The target was a DUF4031 domain-containing protein from Pseudomonadota.

Target sequence: MSVYVDSANIPFRNTLMCHMVADSEEELHAMATSLGMERRWHQKPGTHHSHYDIPIAKKAAALRLGAIEVSRRQLALFLRQRRKALSLDAS

Starting minibinder sequence: QSEDEELIEIFRDLSREVKSEKDLYEIFKNDPDVRRKVNRSMDNVPKLSPEVREANMDFFRRNSMAIIEILLALEEQ

All structures and binding effects described here were computed, not measured.

The first candidate was R61I+I68V+E69T, all in the binder's fourth helix. In the starting design, which served as the initial reference, R61 lay against target F12 and I68 against target R72 and A76. E69 hydrogen-bonded to target H48 and H49, touched L79 and formed a salt bridge with R83. For this set, predicted binding to the target was far lower. No reliable pose emerged, so contacts could not explain the result, although threonine has neither the reach nor the charge of glutamate.

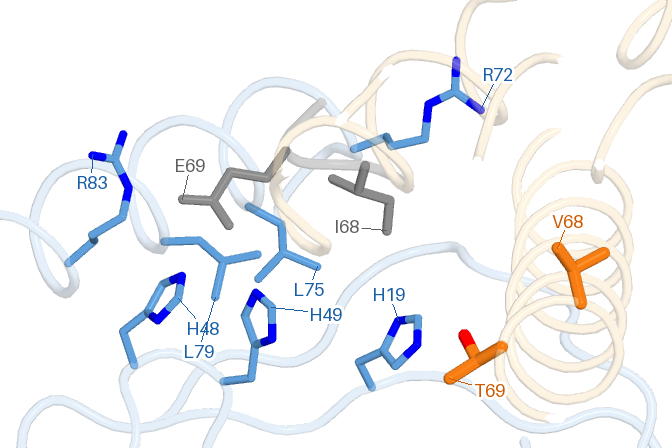
E69T and I68V are overlaid on the reference pose near target H48, H49, R72 and R83, with old side chains gray, new ones orange and target residues blue. Only one of the repeated predictions is pictured each time, with dashes for its possible hydrogen bonds; only those that persist from model to model count as bonds in the text.

R61Q+E75N+E76Y altered the same helix, where R61 touched target F12, E75 grazed target R73 and E76 formed a salt bridge with target R80. Carrying these substitutions, the binder was predicted to be weaker than the reference. Q61 still met F12, N75 made no lasting contact, and Y76 lay against target R73. The lost salt bridge was a plausible cause.

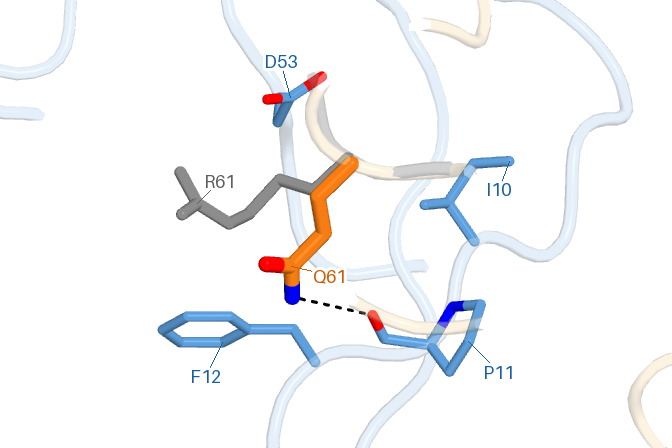
R61Q is shown beside target I10, P11, F12 and D53.

M65I replaced a fourth-helix methionine nestled among target H19, H49, H51, L75 and L79. The computed verdict on M65I was essentially unchanged binding. Isoleucine kept all these partners except L75, which binder I68 picked up, perhaps compensating for the shorter side chain. The substitution was not retained.

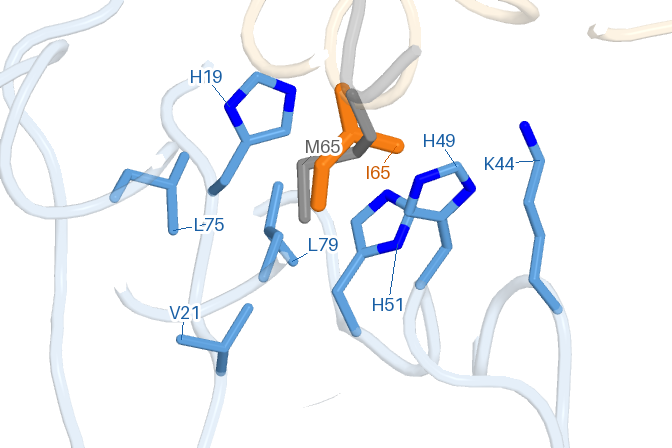
M65I is shown among target H19, H49, H51, L75 and L79.

M57S shortened a fourth-helix residue that rested on target P11 and F12. For M57S, predicted binding held about steady. Serine touched only P11, suggesting that a large hydrophobic group was dispensable here. The reference stayed the same.

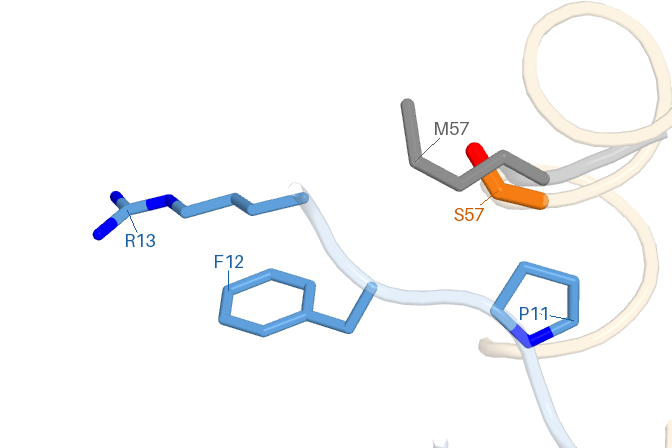
M57S is shown beside target P11, F12 and R13.

N39W+E69Y+E75R changed the third-helix N39, which hydrogen-bonded to target R72, along with E69, the partner of target H48, H49 and R83, and E75, at the fringe of target R73. With these substitutions, the binder was expected to be far weaker than the reference. It could not be placed with confidence, leaving the cause uncertain, but bulky aromatic rings may have fitted poorly at the two polar sites.

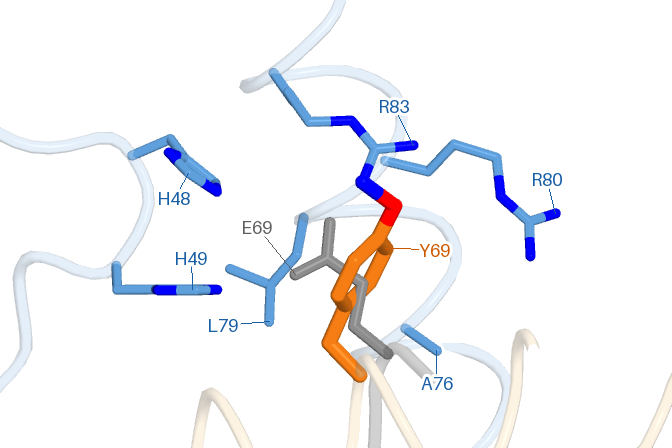
E69Y is shown with target H48, H49, L79 and R83.

In E21Q+R61S+E69R, the second-helix E21 had hydrogen-bonded to target H49, R61 had touched target F12, and E69 had linked target H48, H49 and R83. The modelled verdict was greatly reduced binding. Q21 and S61 only brushed the target, and R69 put a positive charge near target R83. Repulsion in place of a salt bridge probably contributed.

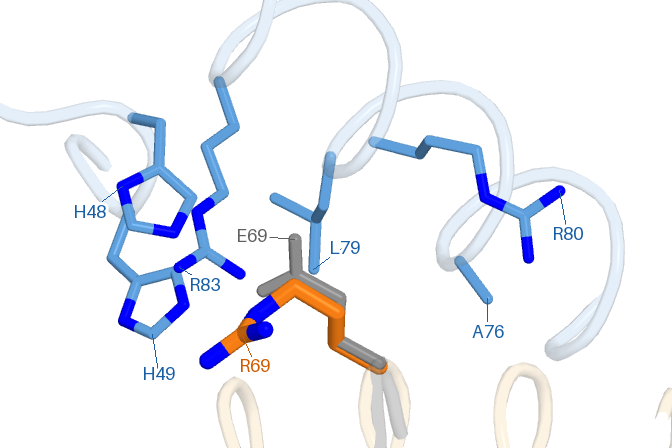
E69R is shown with target H48, H49, R80 and R83.

E76F changed only the glutamate paired with target R80. For E76F, predicted binding was lower. Phenylalanine found no stable partner, and the hydrogen bond from binder E21 to target H49 also disappeared. Together with the earlier tyrosine, this suggested that the arginine-rich target helix preferred an acid to an aromatic ring at this position.

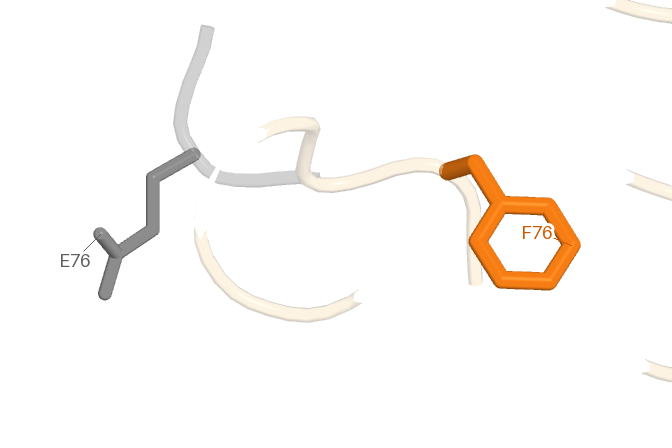
E76F is shown with the old binder overlaid on the new pose and no target residue near enough to draw.

D43E+I68E+L72I involved the third-helix D43, salt-bridged to target R72, and two fourth-helix residues: I68, against target R72 and A76, and L72, against target R73, A76, L77 and R80. This candidate was predicted to be a weaker binder than the reference. I72 kept the leucine's partners, while E68 took over the salt bridge to R72, which E43 scarcely reached. Placing a charge in a hydrophobic contact may have cost more than the relocated bridge returned.

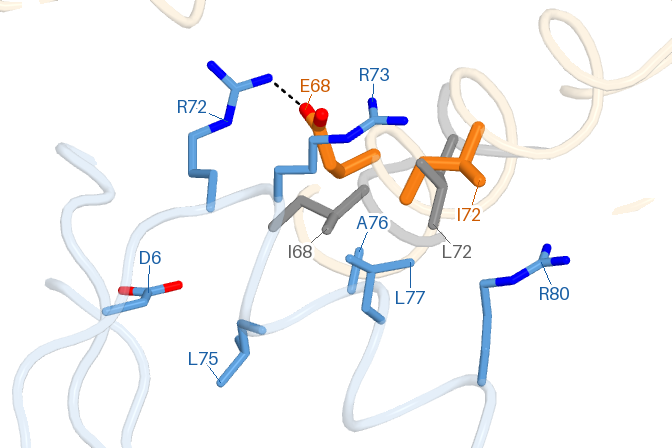
L72I and I68E are shown against target R72, R73, A76, L77 and R80.

E21D+R62E+E75L replaced E21, hydrogen-bonded to target H49, the fourth-helix R62, whose backbone bonded to target K44, and E75, which grazed target R73. The computed verdict was roughly unchanged binding, and the reference stood. E62 kept the backbone bond and added a salt bridge to K44, but D21 barely reached H49 and L75 had no steady partner. Gain and loss may have cancelled.

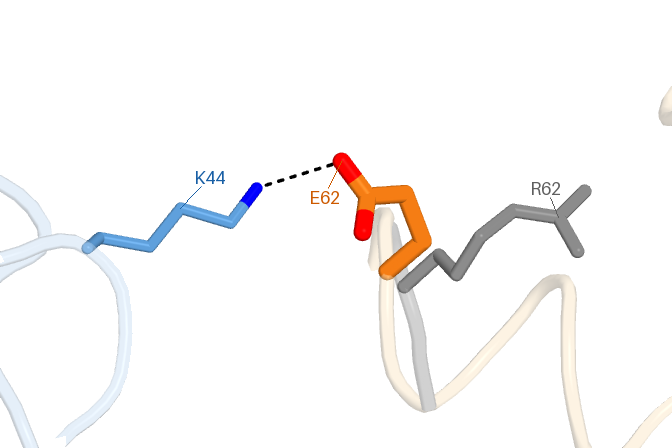
R62E is shown beside target K44.

V45G removed a side chain that lay against target N9 and P11, in the loop between the binder's third and fourth helices. For V45G, predicted binding was higher, and this candidate became the reference. Both G45 and binder M42 now formed backbone-to-backbone hydrogen bonds with target N9. M42 also met target I10, and the backbone of binder N39 bonded to target R72, although binder E21 lost its bond to target H49. Glycine, being small and flexible, probably let the two main chains approach closely enough to pair.

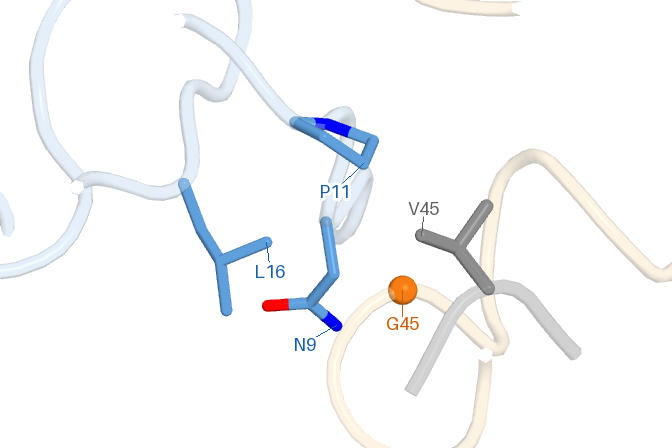
V45G is shown beside target N9, P11 and L16.

L72W enlarged the leucine lying on target R73, A76, L77 and R80. Carrying L72W, the binder was modelled as weaker than the new reference. Tryptophan lost touch with R80, and a salt bridge that the reference made between binder E75 and target R73 disappeared. The ring was probably too bulky for this site between helices.

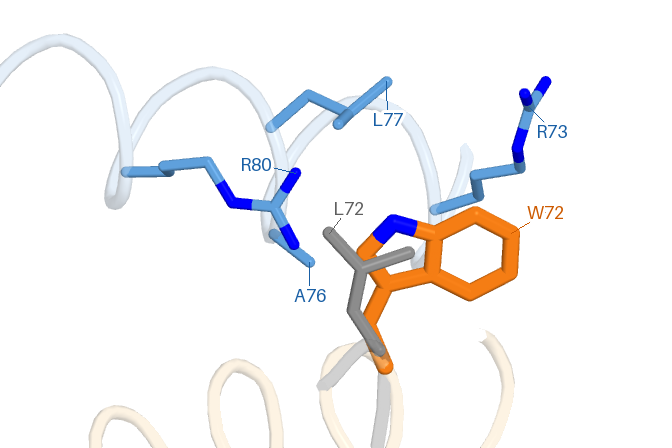
L72W is shown against target R73, A76, L77 and R80.

M42I+P46I+M65S changed M42, which bonded to target N9 and touched I10 and R72, the loop residue P46, on target N9 and L16, and M65, among the target's histidines and leucines. The predicted verdict was reduced binding. I42 retained only R72, I46 only L16, and S65 only target H49, to which it hydrogen-bonded. Both backbone bonds to N9 were gone. Either the unpairing of the loop or the lost packing at position 65 could have been responsible.

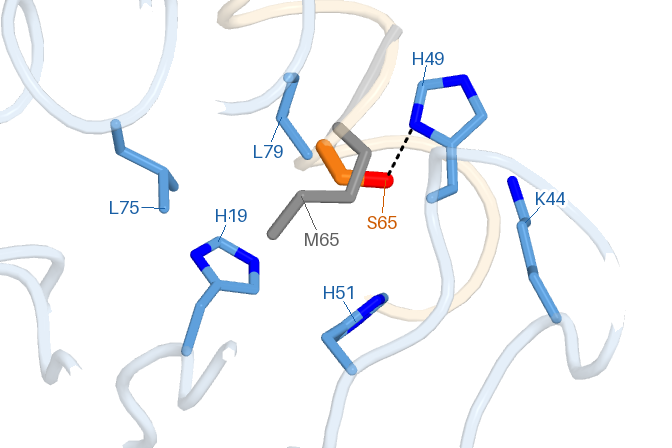
M65S is shown among target H19, H49, H51, L75 and L79.

L72Y again replaced the leucine facing target R73, A76, L77 and R80. For L72Y, computed binding was lower. Tyrosine kept those neighbors and added a hydrogen bond to R73, yet binder E75 lost its salt bridge to that arginine, just as with tryptophan. A large ring here seemed to disturb the adjacent charge pair.

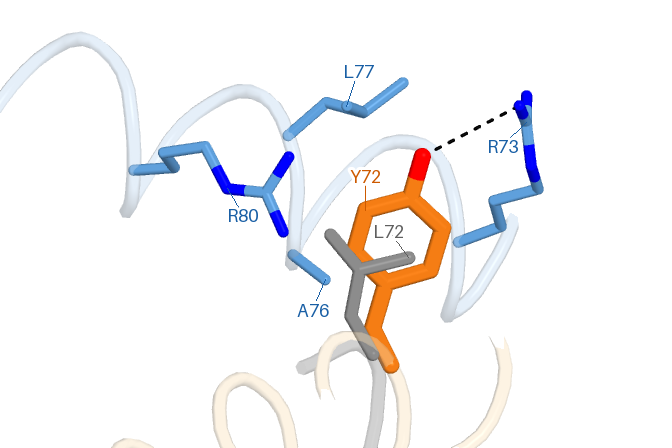
L72Y is shown against target R73, A76, L77 and R80.

N39S+M57S+A73E altered N39, bonded to target R72, M57, resting on target F12, and the fourth-helix A73, which grazed target R80. Carrying this set, the binder was predicted to be stronger than the reference, and replaced it. S39 preserved the bonds to R72, S57 hydrogen-bonded to the backbone of target P11, and binder L71 gained contact with target R72. E73 sat loosely near target R80 and R83, where its negative charge may have helped. No single substitution could be credited, and M57S alone had been neutral in the starting design.

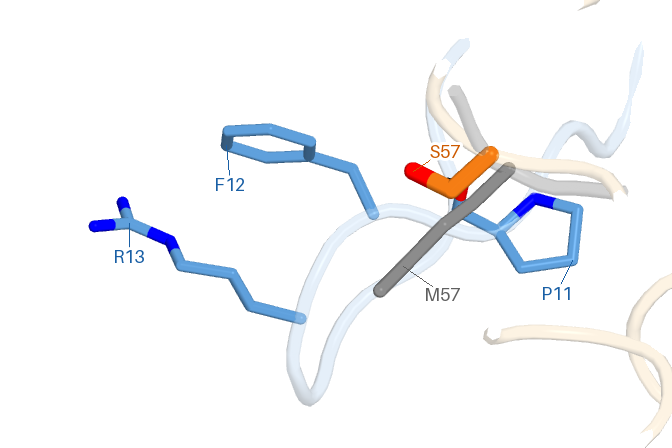
M57S is shown with target P11, F12 and R13.

M65I was then tried in this reference, where methionine still touched target H19, H49, H51, L75 and L79. The modelled verdict this time was reduced binding. Isoleucine again missed L75, and binder S57 lost its bond to target P11, although binder E73 gained a salt bridge to target R83. Since the same substitution had been neutral before, its cost apparently depended on the surrounding interface.

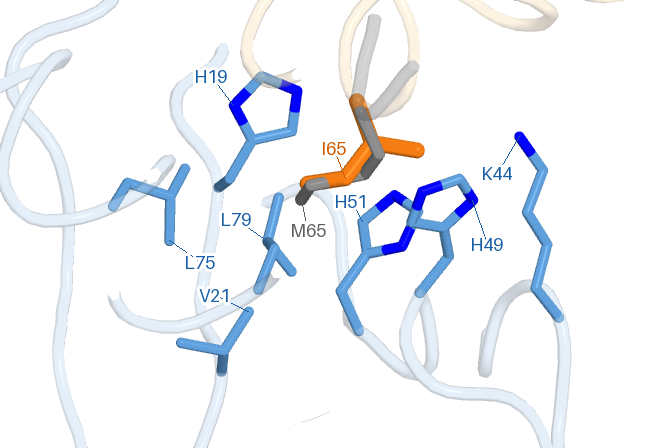
M65I is shown with target H19, V21, H49, H51, L75 and L79.

P46I+F60W+E69Q replaced P46, on target N9 and L16, the fourth-helix F60, on target I10, and E69, bonded to target H48, H49 and R83. For this combination, predicted binding was lower. I46 made no lasting contact, whereas W60 touched target I10 and P11. Q69 kept the histidine hydrogen bonds but, being uncharged, lost the salt bridge. That suggested a role for the charge itself, though the other substitutions may have shared the blame.

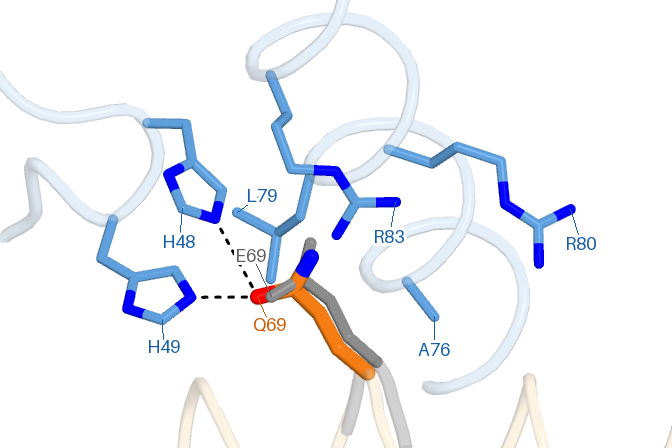
E69Q is shown with target H48, H49, L79 and R83.

P46D+N56A+F60L changed the same P46 and F60, with their contacts to target N9, L16 and I10, plus the fourth-helix N56, which skimmed target P11. With these substitutions, the binder was expected to be stronger than the reference, and all three were carried forward. D46 only brushed its neighbors and A56 had no steady partner, but L60 lay on target I10 and P11, and binder S57 gained target F12. Leucine may have fitted this target loop better. However, the preceding candidate had gained the same contacts, so they did not fully explain the improvement.

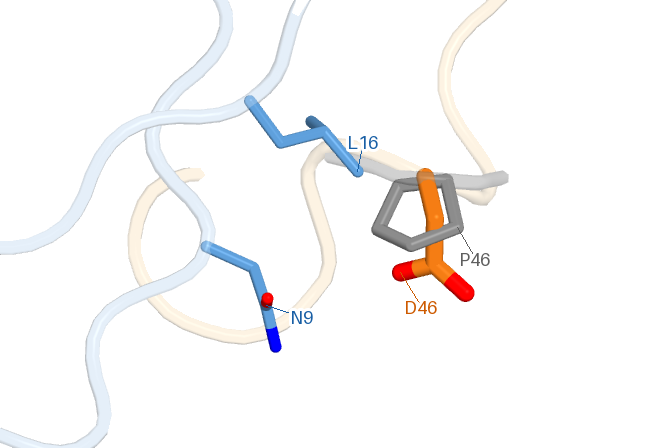
P46D is shown beside target N9 and L16.

R62N+M65I+L72V involved R62, bonded through its backbone to target K44, M65, in the target's histidine-lined site, and L72, on target R73, A76, L77 and R80. The computed verdict was about unchanged binding, so the reference was kept. N62 preserved the backbone bond, which needed no particular side chain, and I65 again missed target L75. V72 shifted to target R72, R73 and A76, suggesting that a smaller aliphatic group was easier to accommodate than a ring.

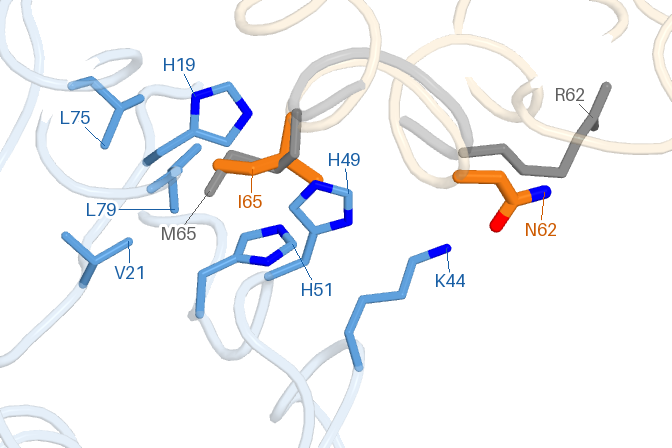
M65I and R62N are shown with target H19, K44, H49, H51, L75 and L79.

M65V shortened the methionine that touched target H19, H49, H51, L75 and L79. For M65V, predicted binding was about steady, and the substitution was not adopted. Valine kept every partner but L75. Binder E21 regained target H49 and binder L48 met target P11, perhaps offsetting the loss of the S57 hydrogen bond and the L71 contact on the binder's side.

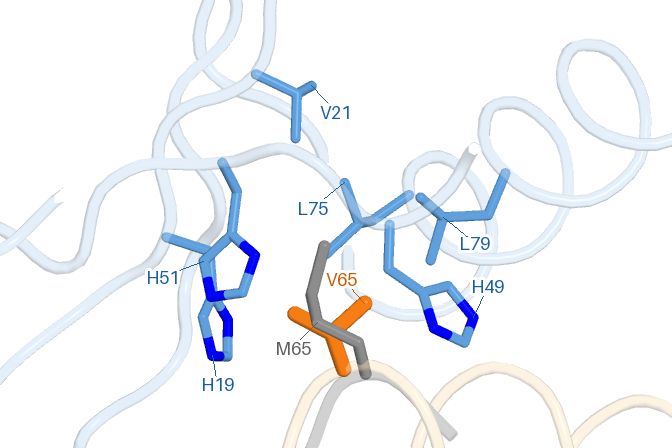
M65V is shown among target H19, V21, H49, H51, L75 and L79.

The best design overall carried N39S+V45G+P46D+N56A+M57S+F60L+A73E. Its interface was modelled with confidence, and its predicted binding was far better than that of the starting design.

Final sequence: QSEDEELIEIFRDLSREVKSEKDLYEIFKNDPDVRRKVSRSMDNGDKLSPEVREAASDFLRRNSMAIIEILLELEEQ

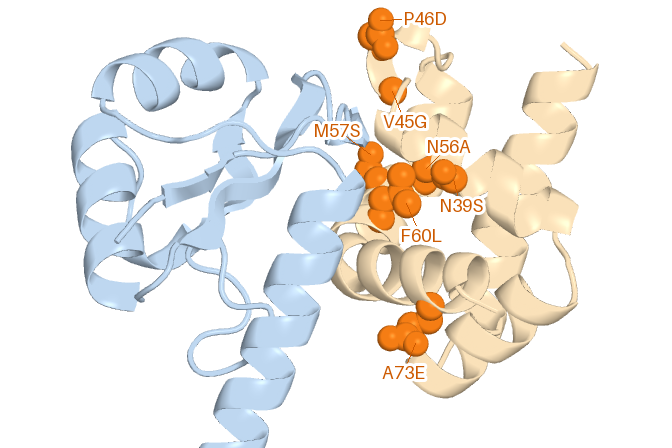
The whole final complex is shown with the target pale blue, the binder pale orange and the side chains that differ from the start as orange spheres.

Along the target loop from N9 to F12, the predictions favored close backbone contact. Glycine at binder position 45, the only substitution to improve predicted binding on its own, joined M42 and D43 in bonding to target N9 through the main chain. Serine at 57 and leucine at 60 suited target I10, P11 and F12, although both were adopted within groups of substitutions.

Against the target's histidines and arginine-rich helix, the predictions favored aliphatic side chains bordered by acids. The binder's hydrophobic center was M65, I68 and L72, with isoleucine or valine tolerated at 65 in some backgrounds. Around it, binder E69 engaged target H48, H49 and R83, binder S39 and D43 held target R72, and binder E73, E75 and E76 paired with the target's R73, R80 and R83 cluster. Single substitutions argued against aromatic rings at binder positions 72 and 76. Combined substitutions argued, less directly, against serine at 65, a charge at 68 and any of the tested replacements for glutamate at 69.